# A minibinder against a Pseudomonas DUF3077 protein

A lone tryptophan sits on the helical face of the target, a DUF3077 domain-containing protein from Pseudomonas. A 91-residue minibinder meets this face with its helices 2 and 3. All structures and binding changes here are computed, not measured.

Target: MTDLETTIIEQARHELQNLRRALLMPVGDDRIATLASSFWMLSGLTMLASLENSGLSKKAAEELHTLDREAGQAIAAAGLLGAIRKA

Starting binder: SKKKKKIIEKAIKYNVKLVDEVYEEAKKKGSEKAAKRLKALKKWIKIFLKRFLKLVEKSDLNLKIVKEFVKRFKYLIKIILEEIKKEIKKQ

In silico complex, binder last:
């Protein structure tokens, strides 16, 4: 894996970790805003991987898609998927 | 809302300008691989931040959240550009 791919995947892992920590925050708007921000950022990195000439391999794109799916599953398990889409 | 829109539009211009500056370095060094990656990055910045703008227009996101998201996005672009600059210099 290239240094660029490693950097992007590490950022995506950071966003997923941030999202998981935010799920432990008190119920309220701050939790929703933090969850949404991390989810959107991770979603954006996955979209970057889908662009022609991004410099991200198919393997790197698959890893990003896996992280994105894990984020969605965590939000859904908390019953917050609708709230995140509204925010 | 007009203030939030202006912040996002300025973020698009700012980040695109940074990418263009590194793109000129790639062209001068003859780094075709980096140049292609920078074109893709510029396209992504425009698409992603325009999608974020539409989300902000449909929602009640407060100004502080928009400012913080833009700040985090600028940091992300900075670290991506630093990696691409390293590849340009290694050629």
């Amino acid at each position: 894996m290239t240094d660029l791919e490693t950097t992007i995947i590490e950022q995506a892992r950071h966003e997923l970790q941030n999202l998981r920590r935010a799920l432990l925050m008190p119920v309220g708007d701050d939790r929703i805003a933090t969850l949404a921000s991390s989810f959107w950022m991770l979603s954006g990195l996955t979209m970057l991987a889908s662009l022609e000439n991004s410099g991200l391999s198919k393997k790197a794109a698959e890893e990003l898609h896996t992280l994105d799916r894990e984020a969605g599953q965590a939000i859904a398990a908390a019953g917050l998927l609708g709230a995140i889409r509204k925010a | 809302s007009k203030k939030k829109k202006k912040i996002i539009e300025k973020a698009i211009k700012y980040n695109v300008k940074l990418v263009d500056e590194v793109y000129e370095e790639a062209k001068k060094k003859g780094s075709e691989k980096a140049a292609k990656r920078l074109k893709a990055l510029k396209k992504w910045i425009k698409i992603f931040l325009k999608r974020f703008l539409k989300l902000v227009e449909k929602s009640d996101l407060n100004l502080k959240i928009v400012k913080e998201f833009v700040k985090r996005f600028k940091y992300l672009i900075k670290i991506i550009l630093e990696e691409i600059k390293k590849e340009i210099k290694k050629q």

Every substitution is in the binder, and each mutant is built from and compared with the reference, the best design so far.

## Helix 2 and the target's C-terminal end

Q: Binder I47 grazes target M47, F48 lies against target W40, G44 and M47, and L55 touches target W40 and A87. Before I47E, F48V and L55F are ordered together, do they hurt binding?

A: Yes, predicted binding suffers greatly. E47 meets target M47 and F55 keeps the leucine's partners, but V48 no longer reaches W40. That gap may matter, though no substitution can be blamed individually.

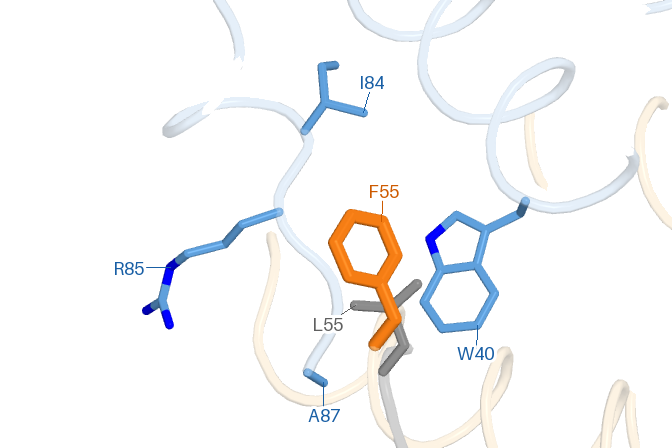
L55F near target W40 and A87, with the old side chain gray, the new one orange and target residues blue. In every panel, a dashed line is a polar contact in that particular model; the text follows the consensus of the predictions, so the two can differ.

Q: Binder S59 touches target A87. Which way does S59Q shift affinity?

A: Upward, by prediction, and this becomes the reference. Glutamine contacts target K86 and hydrogen-bonds to the backbone of R85 and K86, probably beyond serine's reach.

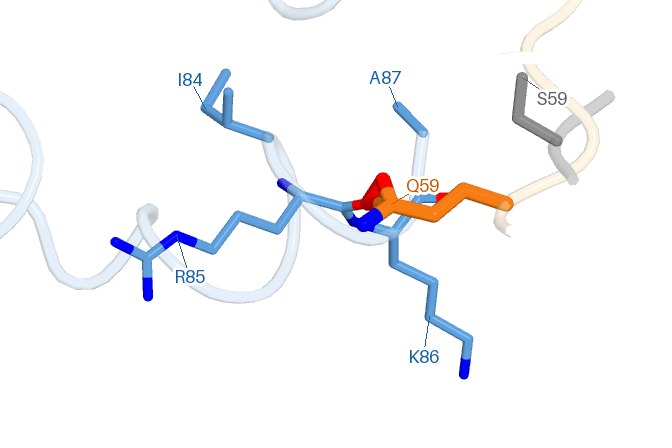
S59Q beside target R85, K86 and A87.

Q: Binder L55 now touches just target W40. Should L55H go into affinity maturation?

A: Yes, it is predicted to boost binding and is kept. Histidine stays against W40 and adds hydrogen bonds to the target backbone at R85 and A87. A polar ring seems suited to doing both jobs.

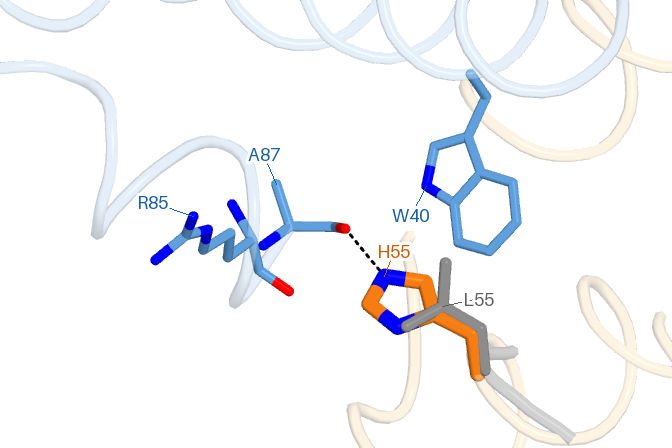
L55H with target W40, R85 and A87.

## The central face and its flanks

Q: Binder W44 covers target G44, M47, L48 and L51 and hydrogen-bonds to the G44 backbone. Would W44F hurt binding?

A: No, it is essentially neutral in the model, so W44 stays. Phenylalanine gives up the hydrogen bond and target L51, suggesting that covering the remaining patch is enough.

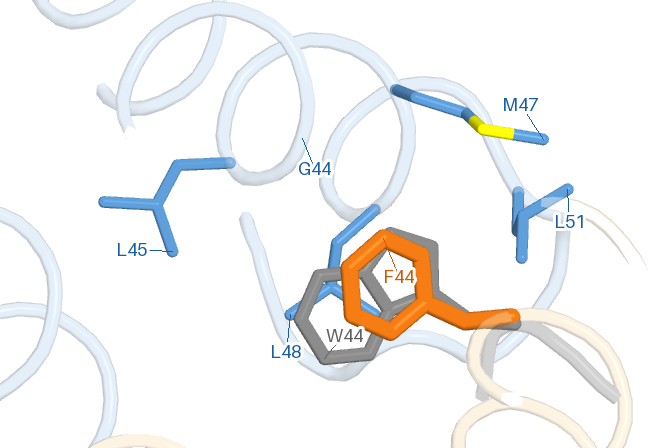
W44F over target G44, M47, L48 and L51.

Q: Binder E83, on helix 3, touches target L4 and T7, hydrogen-bonds to T7 and lies near the like-charged D3. Predict how E83Y shifts affinity.

A: Sharply downward, as modelled. Tyrosine retains only target L4, and binder R72 and I79 also lose contacts. The lost T7 bond and added bulk may outweigh any relief from charge repulsion.

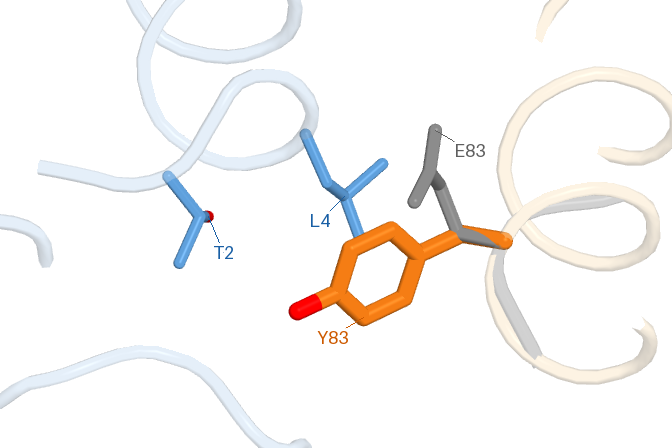
E83Y near target T2 and L4, with the old binder laid onto the new pose.

Q: Binder R37 touches target L4 and G55, A40 touches target N53, and K64 forms a salt bridge with target D30. Should the combination R37E, A40Q and K64N advance?

A: No, it badly undermines predicted binding. Q40 gains contacts along the target's L51–S54 loop, including a backbone hydrogen bond to E52, but E37 loses L4 and N64 loses the salt bridge. Their separate effects are unknown.

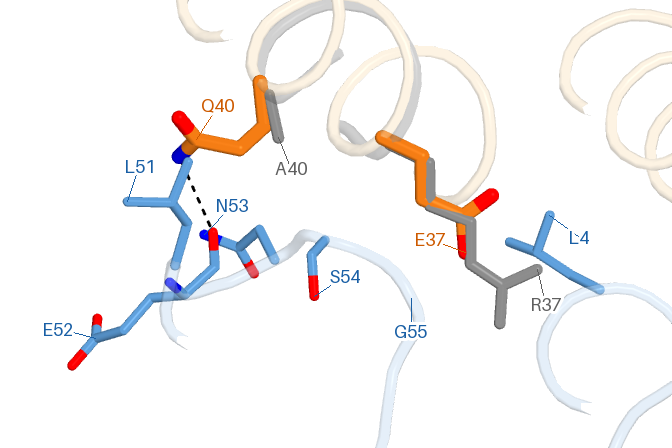
A40Q and R37E by target L4 and the L51–G55 loop.

Q: Binder R51 rests on target M47. Before R51K goes on the order sheet, does it cost any binding?

A: No, the prediction hardly moves, and R51 remains. Lysine only brushes target W40 and M47, so the arginine's contact probably contributes little.

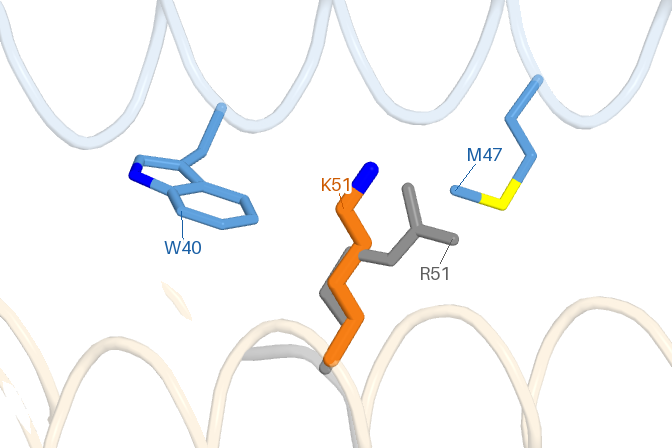
R51K near target W40 and M47.

Q: Binder F48 spans target W40, G44 and M47. In which direction does F48W move affinity?

A: Neither; computed affinity is about unchanged, and the reference stands. Tryptophan keeps those partners, adds target S43 and hydrogen-bonds to the W40 backbone. A larger ring apparently fits, but the extra contacts bring no clear gain.

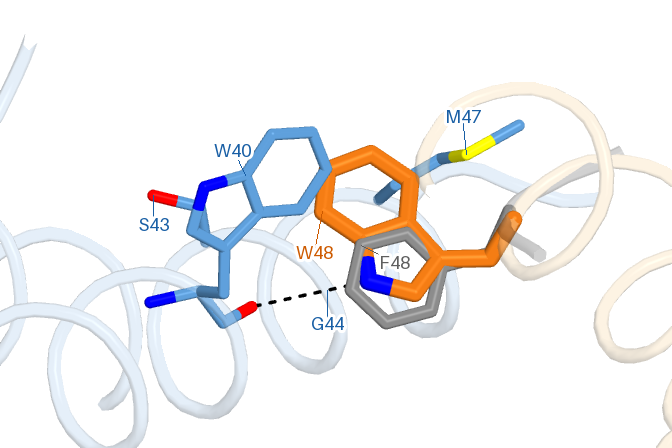
F48W against target W40, S43, G44 and M47.

## Around the binder's loop and helix 3

Q: Binder N62, in the loop, skims target D29. Does N62Y belong in a maturation round?

A: It is optional, with predicted binding unaffected, and is not kept. Tyrosine also just skims D29, suggesting a peripheral position.

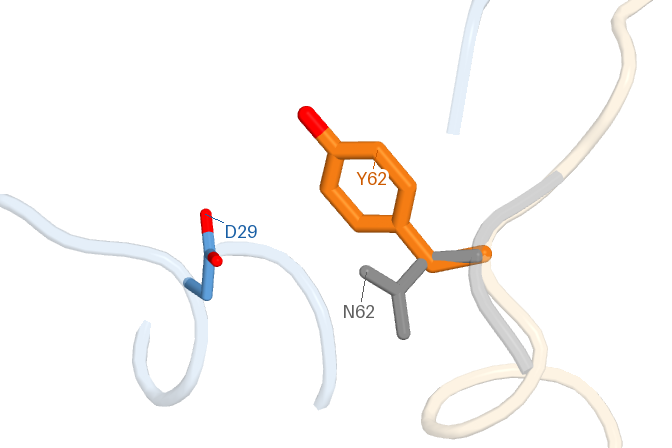
N62Y near target D29.

Q: Binder R72 forms a salt bridge with target E15, touches S37 and S38, and hydrogen-bonds to S38. Does R72Q hurt binding?

A: No, it is modelled as neutral, and R72 stays. Glutamine trades those contacts for a hydrogen bond to target S37. The salt bridge may be worth little once the cost of shedding water is paid.

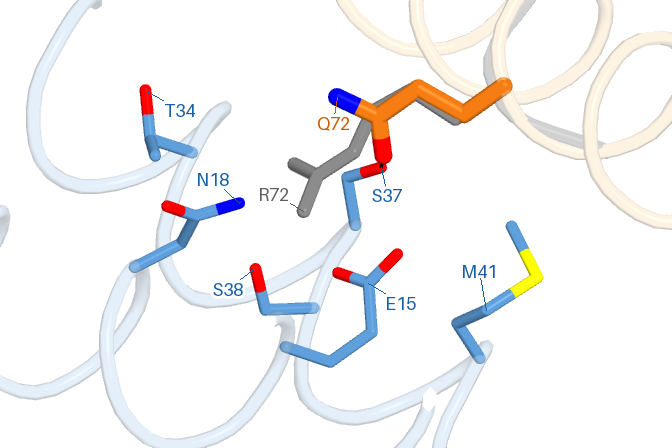
R72Q among target E15, S37, S38 and M41.

Q: Binder Q59, late in helix 2, currently touches target K86. Predict the effect of Q59L on affinity.

A: Affinity is expected to drop. Leucine contacts target W40 and A87 instead, and binder K64 loses its salt bridge to target D30. Together with the serine result, this suggests the position prefers a long, polar side chain.

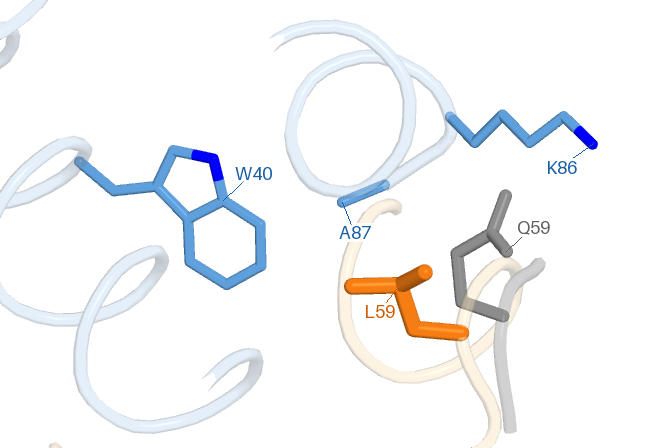
Q59L near target W40, K86 and A87, with the old binder laid onto the new pose.

Q: Binder F73 leans on target M41. Should F73M go forward?

A: It is optional, since computed binding is much the same, and F73 is retained. Methionine also meets M41, so either hydrophobic side chain seems adequate.

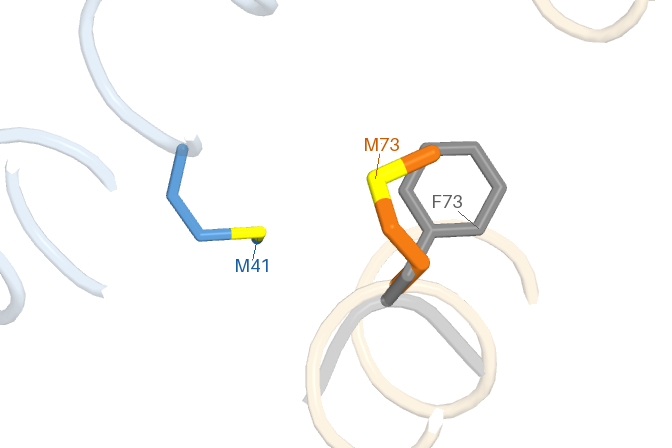
F73M beside target M41.

## Across both binding helices

Q: Binder R37 sits against target L4 and G55. Would ordering R37I mean weaker binding?

A: No, it is predicted to help and becomes the reference. Isoleucine keeps both partners and adds target S54, while binder L41 reaches target L48. A compact, uncharged side chain probably fits better beside the target's leucine.

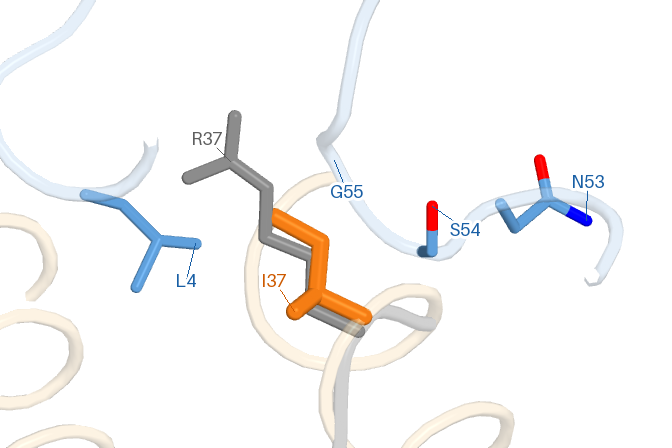
R37I with target L4, S54 and G55.

Q: Binder F48 covers target W40, G44 and M47, L61 touches target A87, and I79 touches target Q11. Which way do F48Y, L61T and I79L together shift affinity?

A: Upward in the model, and all are carried forward. Y48 keeps its partners and hydrogen-bonds to the target backbone at W40 and G44, while T61 and L79 preserve the old contacts. Tyrosine is a tempting explanation, but it is not tested alone, and tryptophan's backbone bond brought no gain.

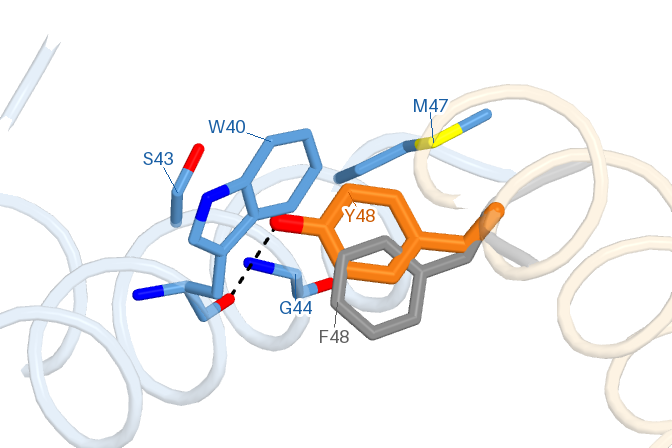
F48Y against target W40, G44 and M47.

Q: Binder H55 touches target W40 and bonds to the A87 backbone. Binder K64 touches target D29 and A33 and pairs with D30, while binder L76 meets target Q11, M41 and L45. Should H55E, K64E and L76Y advance together?

A: No, predicted binding falls steeply. E55 loses the backbone bond, E64 has no lasting contact, and Y76 exchanges target L45 for a hydrogen bond to E15. Repulsion from target D29 and D30 may disfavor E64, but the causes are entangled.

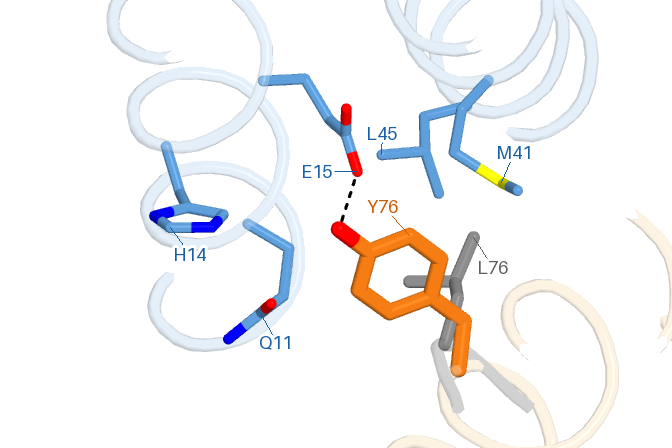
L76Y among target Q11, E15, M41 and L45.

Q: Binder H55 still holds target W40 and the A87 backbone. Does H55E alone hurt binding?

A: Yes, predicted binding suffers severely. Glutamate touches W40 but loses the A87 bond, and binder Y48, R51 and Q59 shed contacts too. Unlike histidine, a charged glutamate cannot donate a hydrogen bond to backbone oxygen. This substitution could account for the previous mutant's drop, leaving K64E and L76Y unresolved.

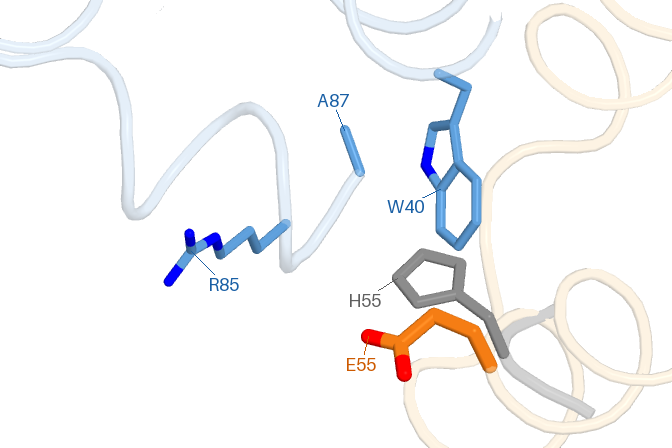
H55E with target W40, R85 and A87.

## The whole interface

The best design carries R37I, F48Y, L55H, S59Q, L61T and I79L. Its predicted binding is far better than the start's, and its interface is modelled with confidence.

Final binder: SKKKKKIIEKAIKYNVKLVDEVYEEAKKKGSEKAAKILKALKKWIKIYLKRFLKHVEKQDTNLKIVKEFVKRFKYLIKLILEEIKKEIKKQ

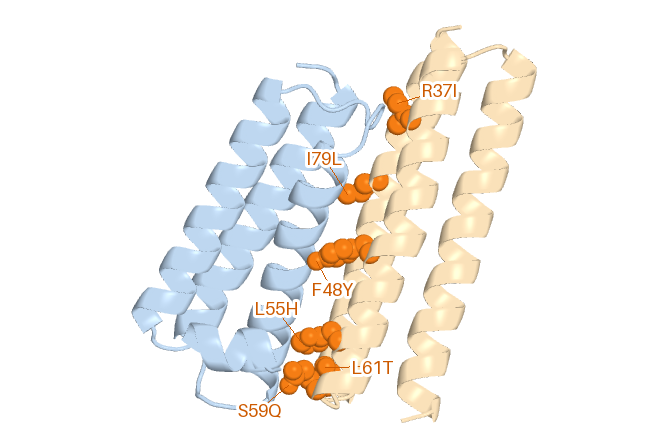
The final complex, with the target pale blue, the binder pale orange and side chains that differ from the start as orange spheres.

The predictions favor aromatic side chains at binder positions 44 and 48, covering the target's W40, G44, M47 and L48 patch, with some freedom in ring size. Toward the target's R85–A87 end, they favor polar hydrogen-bond donors: histidine at binder 55 and glutamine at 59. Near target L4, they favor isoleucine at binder 37 and keeping glutamate at 83, bonded to target T7. Binder positions 51, 62, 72 and 73 tolerate the alternatives tried.

The substitutions to avoid, by prediction, are H55E, Q59L and E83Y. Shrinking binder 48 or removing the positive charge at binder 64 also deserves caution, though that evidence comes only from combined mutants.